# A Nanobody Against a Rubredoxin-Like Protein

A proline sits between two cysteines in a loop of our target, a bacterial rubredoxin-like protein. Its ring offers a binder a small, rigid, nonpolar surface, next to a strand and loops rich in charged side chains. Our binder is a nanobody of 118 residues.

Target sequence: MTLYPVVLMGISLIQYGEDIMATTGEKPGKGAYYCEKCGQRVDLDDHTDTLPPCPKCAHTKYKKG

Starting nanobody: QVQLVESGGGLVRPGGSLRLSCAASGSISIFSSMGWYRQAPGKQRELVARIWSFGYTNYADSVKGRFTISRDNAKNAVYLQMNSLKPEDTAVYYCNARDLDYPYEEYWGQGTQVTVSS

Predicted structure:
Amino acid sequence: MTLYPVVLMGISLIQYGEDIMATTGEKPGKGAYYCEKCGQRVDLDDHTDTLPPCPKCAHTKYKKG
Amino acid sequence: QVQLVESGGGLVRPGGSLRLSCAASGSISIFSSMGWYRQAPGKQRELVARIWSFGYTNYADSVKGRFTISRDNAKNAVYLQMNSLKPEDTAVYYCNARDLDYPYEEYWGQGTQVTVSS
């Protein structure tokens, strides 16, 4: 039974050793994000910013830089 | 060099409306996004709204539902429609643009004052 108050989201991403991924419509936090398809960089200013479709190619998946 | 010129600021009573305009000296198609920031006396500058290529928009929580950002590519301009204005919206509003191909390249206007007061 999972009754413990545990924050696993960040640990789970690190645990797999893969790049942190983000998708259009999410609020993944301040930082640089790179389009998976074309490499276009997008910068978000704070935690309330929603990740747009890639402004160059409209692809919706990014790697966190 | 791209220049951004804001207009439309002024004095308005609470509950009123204003429309800010930001005209670019060249084609806005070179930008990944354009947006509006504001800075009140003694406070840090904050993002108000941003519009991206293909029309996607972001808003600060404090203005969501009251402010609408839009763009007109033919006029090389971006607009901020501000409705239901409150005294806490009083600030200098700055237009910002970020280059598509050179992401560290930002352009700023000189700002336009918005004052909401009874």
């Amino acid at each position: 039974m999972t009754l413990y108050p545990v924050v696993l989201m960040g640990i789970s991403l690190i645990q797999y050793g893969e790049d942190i991924m983000a998708t259009t419509g999410e609020k993944p936090g301040k930082g640089a994000y790179y389009c998976e398809k074309c490499g276009q960089r997008v910068d978000l200013d704070d935690h309330t910013d929603t990740l747009p479709p890639c402004p160059k190619c409209a692809h919706t998946k990014y790697k966190k830089g | 060099q791209v220049q951004l010129v804001e207009s439309g600021g002024g004095l308005v009573r609470p509950g009123g409306s204003l429309r800010l305009s930001c005209a670019a000296s060249g084609s806005i198609s070179i930008f990944s996004s354009m947006g509006w920031y504001r800075q009140a006396p003694g406070k840090q500058r904050e993002l108000v709204a941003r519009i991206w290529s293909f029309g996607y928009t972001n808003y600060a929580d404090s203005v969501k539902g009251r402010f609408t950002i839009s763009r007109d590519n033919a006029k090389n301009a971006v607009y901020l429609q501000m409705n239901s204005l409150k005294p806490e919206d009083t600030a200098v509003y700055y237009c910002n643009a970020r280059d598509l191909d050179y992401p560290y390249e930002e352009y700023w206007g000189q700002g336009t004052q918005v004052t909401v007061s009874s």

Residues are numbered straight along each chain, without an antibody numbering scheme. Every structure and every gain or loss in binding here is computed, and none has been checked by experiment.

At the start, the binder's CDR2 loop lies over the target's Pro52, Pro53 and Pro55, while CDR3 runs along the stretch from Gln40 to Asp45. Each candidate is built on the best design so far and compared with it.

## CDR2 and the proline-rich loop

How would changing the binder's arginine 50 to tyrosine affect the interaction? It is predicted to weaken it greatly. This CDR2 arginine only grazes the target's Asp45, yet with tyrosine no reliable binding arrangement emerges. So light a contact hardly explains the loss, though a positive charge near that aspartate may matter.

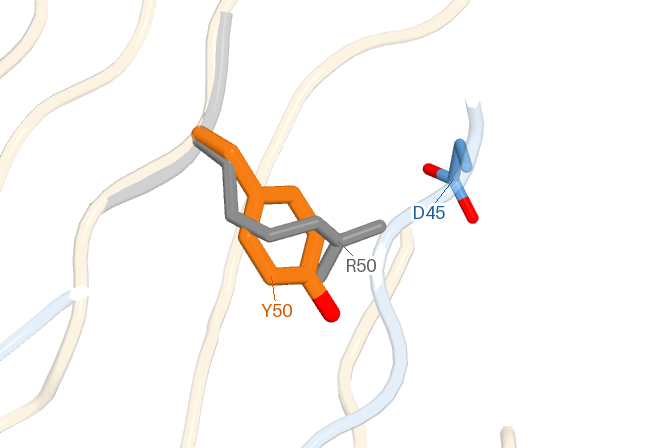
Arginine 50 to tyrosine near the target's Asp45, overlaid on the earlier pose, with the old side chain gray, the new one orange and target residues blue. The close-ups each come from a single predicted structure, whose polar contacts are dashed; the description keeps to bonds found in a majority of the models.

What would you expect from changing tryptophan 52 to tyrosine? Expect much weaker binding in the model. The binder's Trp52 rests against the target's Val42, Pro52 and Pro55, and the tyrosine version finds no convincing fit. A single ring with a polar hydroxyl probably cannot cover this nonpolar patch as tryptophan does.

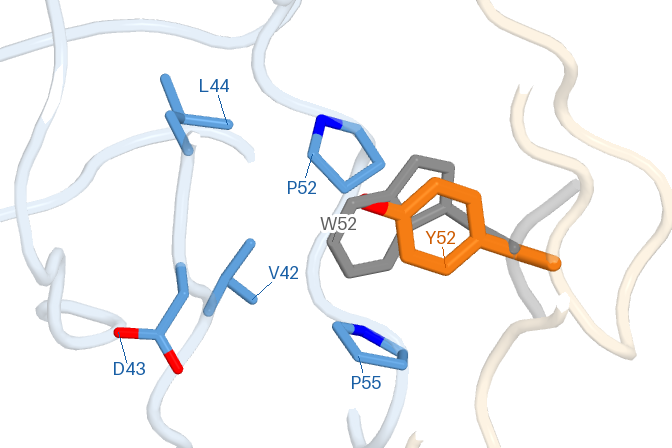
Tryptophan 52 to tyrosine, beside the target's Val42, Pro52 and Pro55.

Where would you place tryptophan 52 to leucine, serine 53 to phenylalanine and leucine 100 to asparagine together: enhancing, reducing or neutral? They sharply reduce predicted affinity, and the complex becomes uncertain. All three original residues touch the target's Pro55, with Ser53 also hydrogen bonding to its backbone and Leu100, in CDR3, reaching Gln40 and Lys56. We cannot single out one change.

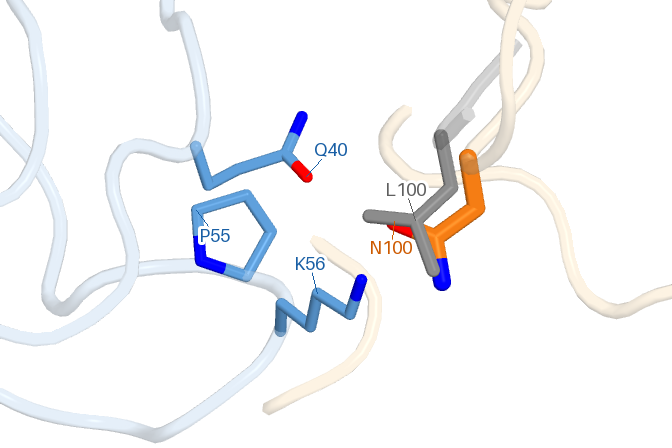
Leucine 100 to asparagine, overlaid on the earlier pose, with the target's Gln40, Pro55 and Lys56.

Does changing phenylalanine 54 to aspartate hurt binding? Yes, badly, by prediction. The binder's ring lies against the target's Pro55, Lys56 and Ala58, whereas the aspartate version has no dependable placement. Even with a lysine nearby, a short charged group seems a poor substitute for a broad nonpolar face.

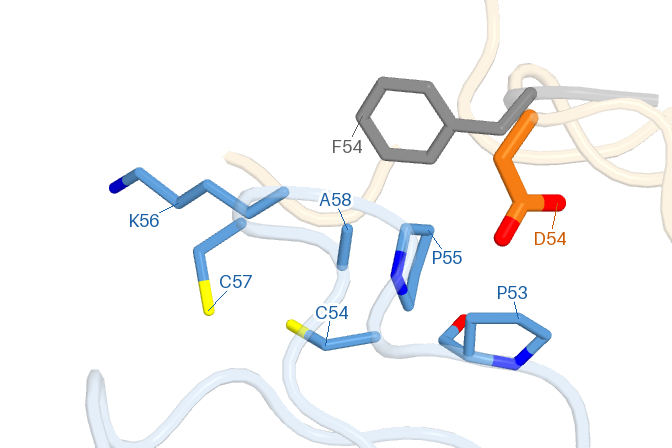
Phenylalanine 54 to aspartate, overlaid on the earlier pose, with the target's loop from Pro53 to Ala58.

How would phenylalanine 54 to tyrosine alter the interaction? Predicted binding stays about the same. The ring still meets the target's Pro55 and Ala58, and a hydrogen bond to the backbone of Lys56 replaces packing on that residue. The binder's Trp52 loses touch with Pro55, so gains and losses may cancel. We keep phenylalanine.

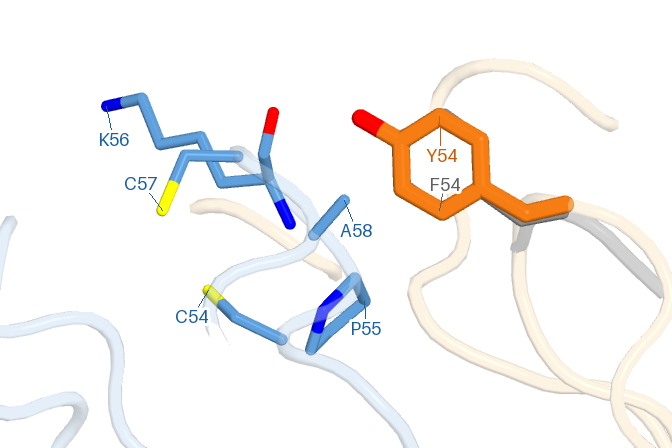
Phenylalanine 54 to tyrosine, beside the target's Pro55, Lys56 and Ala58.

What should follow from phenylalanine 54 to valine, arginine 98 to tyrosine and proline 103 to glutamate? Expect a steep fall in computed binding, with no trustworthy complex. Besides shrinking the CDR2 ring, this removes the binder's Arg98, which forms a salt bridge with the target's Asp45 and a hydrogen bond to the Asp43 backbone. It also replaces a proline that leans on the target's Arg41. Any of these could contribute.

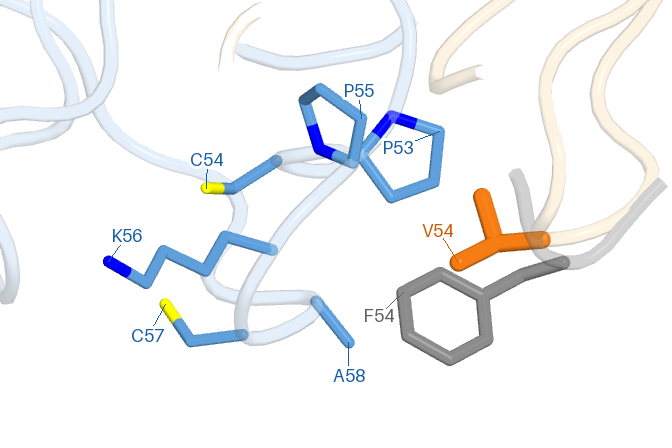
Phenylalanine 54 to valine, overlaid on the earlier pose, with the target's Pro55, Lys56 and Ala58.

Is tyrosine 56 to lysine enhancing, reducing or neutral? It strongly reduces predicted affinity. The binder's Tyr56 spreads across the target's Thr24, Thr50, Leu51, Pro52 and Pro53, and with lysine no clear binding mode remains. This uncharged surface probably suits a flat ring better than a flexible, charged chain.

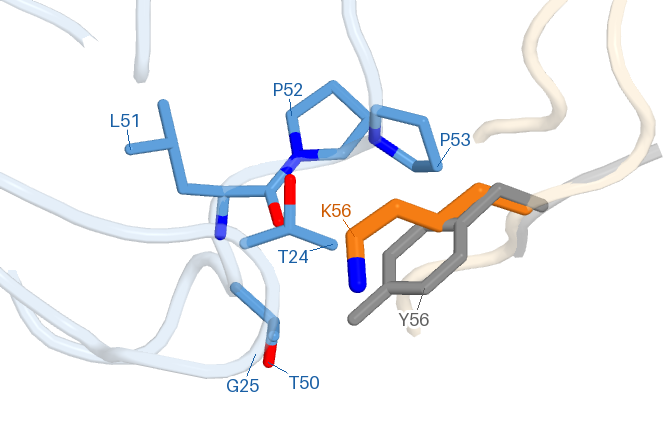
Tyrosine 56 to lysine, overlaid on the earlier pose, with the target's Thr24 and Thr50 through Pro53.

Does serine 53 to arginine hurt binding? No, it is predicted to help, and this becomes the best design so far. Like serine, the arginine packs against the target's Pro55 and hydrogen bonds to its backbone. The longer side chain might do those jobs better, but the contacts do not reveal why it gains.

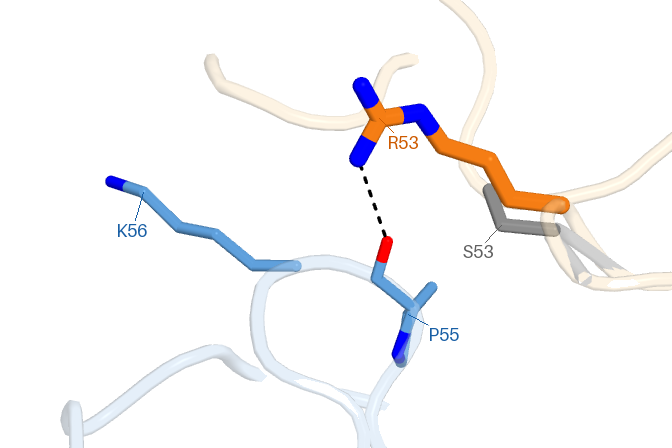
Serine 53 to arginine, beside the target's Pro55 and Lys56.

## Where CDR2 and CDR3 share the surface

How would phenylalanine 54 to asparagine, leucine 100 to isoleucine and proline 103 to arginine affect the interaction? They would weaken it, according to the model. Asn54 trades the ring's packing for a hydrogen bond to the target's Pro53 backbone, Ile100 keeps only its Lys56 contact, and Arg103 finds no lasting partner. The binder's Ser32 and Arg53 also let go of Pro55. New contacts with the target's Leu44 and Asp45 apparently cannot make up for uncovering that proline.

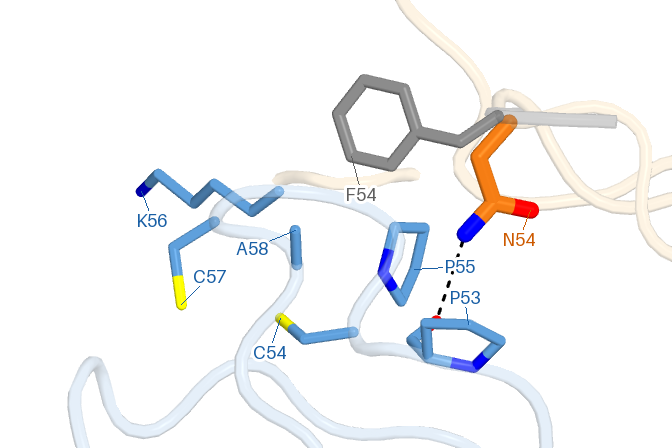
Phenylalanine 54 to asparagine, beside the target's loop from Pro53 to Ala58.

What would you expect from tyrosine 56 to phenylalanine, asparagine 58 to aspartate and proline 103 to threonine? Expect roughly unchanged binding in the prediction, so these are not kept. Phe56 retains most of the ring's packing but loses Leu51 and a hydrogen bond to Thr50 on the target. Asp58 bonds to Thr50 in place of the target's Asp49, whose negative charge now sits near its own. Thr103 slips away from Arg41. These effects may offset one another.

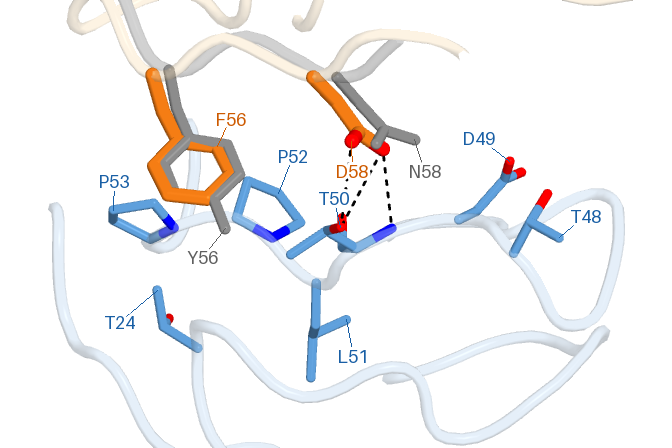
Tyrosine 56 to phenylalanine and asparagine 58 to aspartate, with the target's Asp49, Thr50, Pro52 and Pro53.

How would you classify tyrosine 104 to leucine? It enhances predicted affinity, and we carry it forward. At this point the CDR3 tyrosine both packs on the target's Arg41 and hydrogen bonds to it, while leucine only packs. The hydrogen bond thus seems dispensable. Leucine may fit the arginine's hydrocarbon stem better, though the contacts alone do not account for the gain.

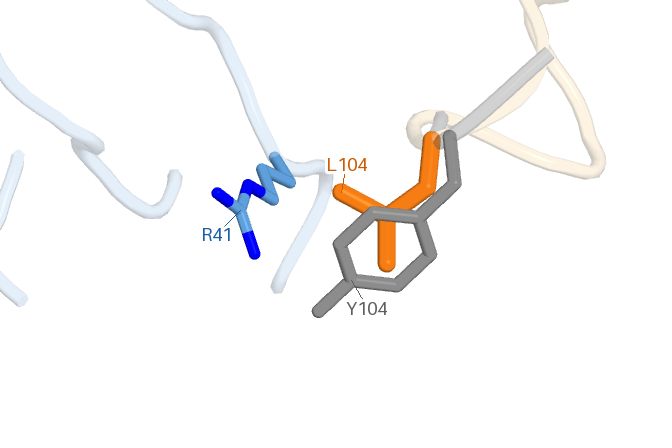
Tyrosine 104 to leucine, beside the target's Arg41.

Does combining arginine 53 to leucine, phenylalanine 54 to leucine and leucine 104 to serine hurt binding? Yes, the predicted loss is large. Leu53 loses the hydrogen bond to the target's Pro55 and scarcely reaches it, Leu54 gives up Lys56, and Ser104 only brushes Arg41. The binder's Tyr56 and Arg98 also shed hydrogen bonds. Its Arg50 gains salt bridges to Asp45 and Asp49, but these seem unable to repay such widespread loosening.

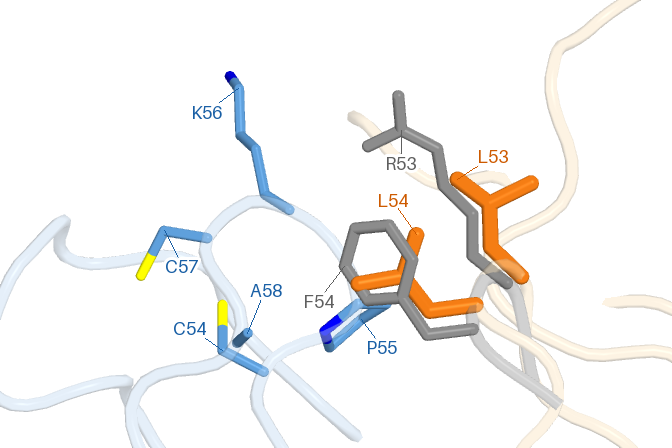
Phenylalanine 54 to leucine and arginine 53 to leucine, with the target's Pro55, Lys56 and Ala58.

How would tyrosine 56 to histidine, arginine 98 to leucine and leucine 100 to glycine alter the interaction? They are predicted to weaken it severely, leaving no credible complex. The ring over the target's Pro52 and Pro53 shrinks, the charge facing Asp45 disappears, and the side chain against Pro55 and Lys56 is removed. This candidate cannot tell us what each change costs.

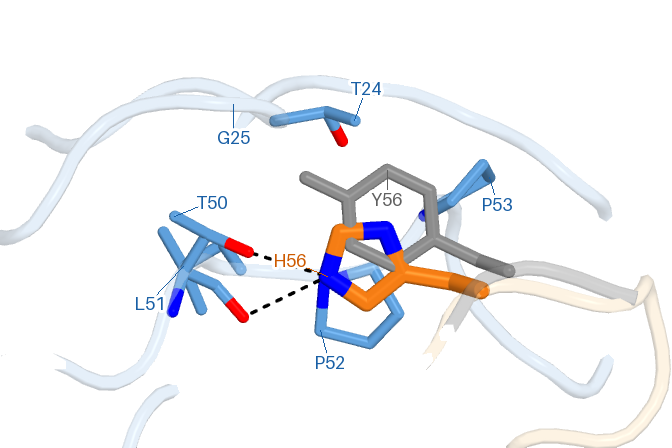
Tyrosine 56 to histidine, beside the target's Thr24 and Thr50 through Pro53.

## CDR1 and the neighboring loops

What would you expect from isoleucine 30 to serine? Expect much the same binding, as computed. Neither side chain at this CDR1 position makes steady contact with the target, which probably explains the indifference. Isoleucine stays.

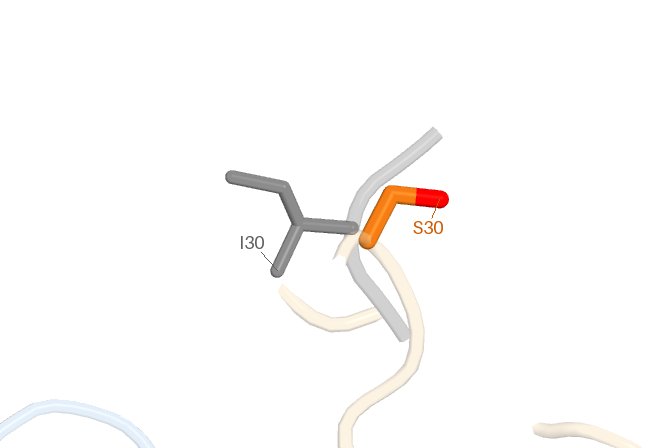
Isoleucine 30 to serine, with no target residue near enough to draw.

Are serine 29 to aspartate, tyrosine 56 to histidine and aspartate 101 to alanine, taken together, enhancing, reducing or neutral? They enhance predicted affinity, and all three enter the best design so far. Positions 29 and 101 have no steady target contact before or after. His56 gives up the target's Thr24 but still covers Leu51, Pro52 and Pro53, and it hydrogen bonds to both the side chain and backbone of Thr50.

Elsewhere, the binder's Arg50 gains a salt bridge to Asp45 and its Asn58 packs on Asp49, while its Tyr37 and Trp52 lose packing on Asp45 and Pro55, respectively. Histidine can evidently be accommodated, but we cannot award it the credit alone.

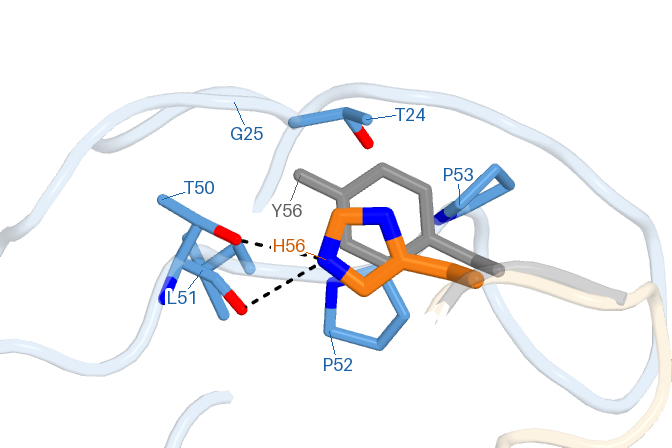
Tyrosine 56 to histidine, with the target's Thr50, Leu51, Pro52 and Pro53.

## Along the strand from Gln40 toward Asp45

Does combining arginine 53 to lysine, arginine 98 to phenylalanine and leucine 100 to glycine hurt binding? Yes, heavily in the prediction, which offers no settled arrangement. Lysine keeps the charge beside the target's Pro55, but phenylalanine cannot form a salt bridge with Asp45, and glycine has no side chain to lay on Gln40, Pro55 and Lys56. The CDR3 changes are plausible causes, though neither is isolated.

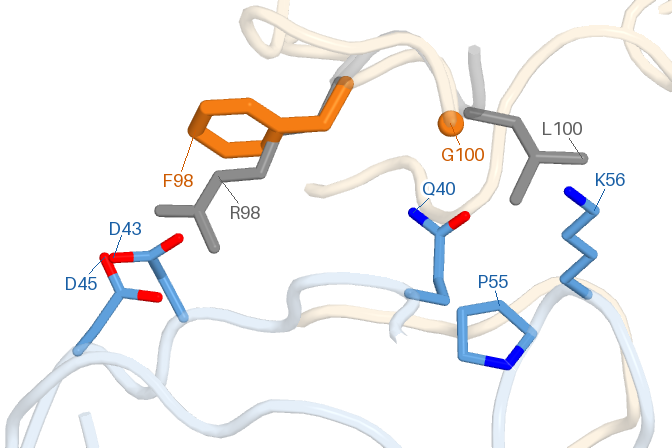
Arginine 98 to phenylalanine and leucine 100 to glycine, overlaid on the earlier pose, with the target's Gln40, Asp43, Asp45, Pro55 and Lys56.

How would arginine 98 to glutamate, on its own, affect the interaction? It would greatly weaken the modelled binding. The salt bridge to the target's Asp45 and the hydrogen bond to the Asp43 backbone both vanish. The nanobody shifts, and its framework Leu47 leaves Asp45. Glutamate is probably repelled here, and since uncharged replacements also appear only in poorly ranked candidates, this spot seems to call for a positive charge.

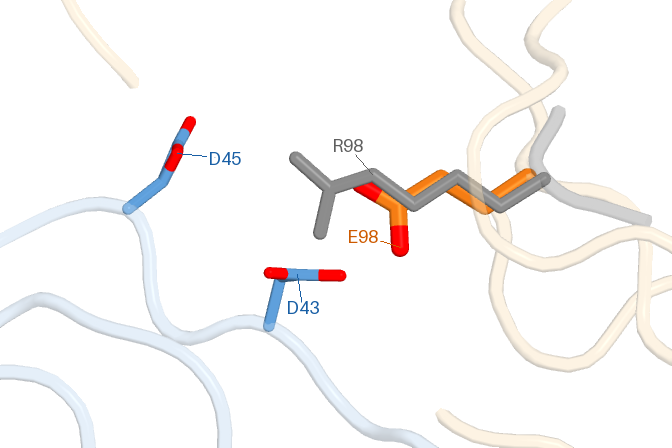
Arginine 98 to glutamate, with the target's Asp43 and Asp45.

What would you expect from tryptophan 52 to arginine? Expect far weaker predicted binding, with no well-defined complex. The binder's tryptophan now packs on the target's Val42 and Pro52, which offer no partner for a charge. Taken with the tyrosine result, this suggests a need for tryptophan's broad, mostly nonpolar shape.

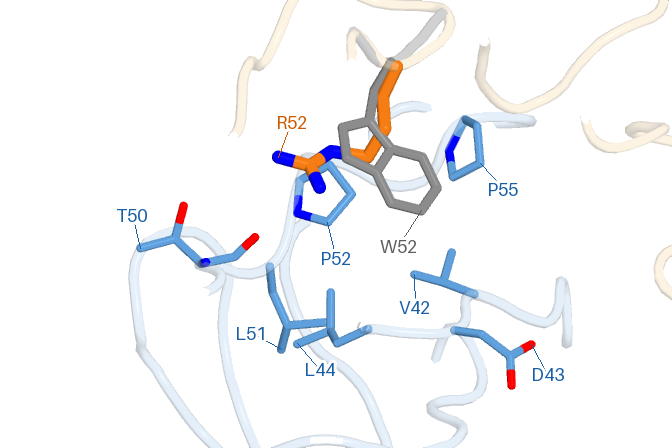
Tryptophan 52 to arginine, overlaid on the earlier pose, with the target's Val42, Leu44, Pro52 and Pro55.

How would you classify proline 103 to alanine? It reduces predicted affinity, so proline stays. The binder's proline rests on the target's Arg41, and alanine makes no steady contact. Proline may also stiffen CDR3. However, threonine lost the same contact without a net penalty when other changes accompanied it, so the explanation is tentative.

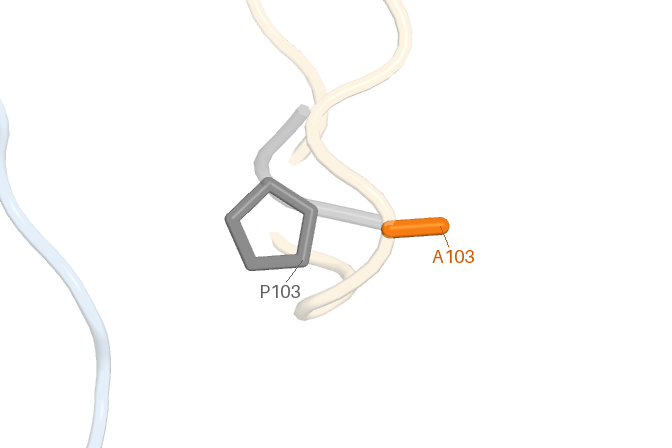
Proline 103 to alanine, with the old binder overlaid on the new pose and no target residue near enough to draw.

## The whole interface

The best design overall carries serine 29 to aspartate, serine 53 to arginine, tyrosine 56 to histidine, aspartate 101 to alanine and tyrosine 104 to leucine. It is predicted to bind far better than the starting nanobody, with a confidently modelled interface.

Final nanobody: QVQLVESGGGLVRPGGSLRLSCAASGSIDIFSSMGWYRQAPGKQRELVARIWRFGHTNYADSVKGRFTISRDNAKNAVYLQMNSLKPEDTAVYYCNARDLAYPLEEYWGQGTQVTVSS

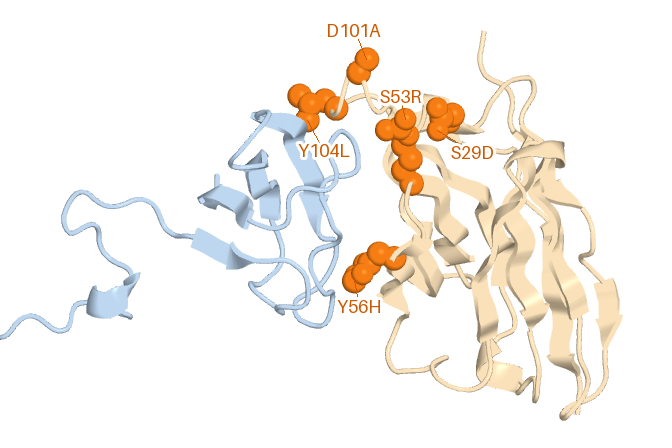
The final complex, with the target pale blue, the binder pale orange and side chains that differ from the start as orange spheres.

So what does this target want? The predictions favor covering its proline-rich loop with rings: tryptophan at binder position 52, phenylalanine or tyrosine at 54, and an aromatic residue at 56, where histidine also hydrogen bonds to the target's Thr50. They favor arginine at 53 against the target's Pro55, and arginines at 50 and 98 facing its Asp45. In CDR3, they favor proline at 103 and leucine at 104 against the target's Arg41. Leucine at 100 looks worth keeping too, although it is never changed alone.

The predictions discourage replacing the rings at 52, 54 or 56 with charged side chains, shrinking the residues that cover the target's Pro55, and removing or reversing the positive charge near its Asp45. An extra hydrogen bond or salt bridge is not expected to rescue a design that gives up that packing.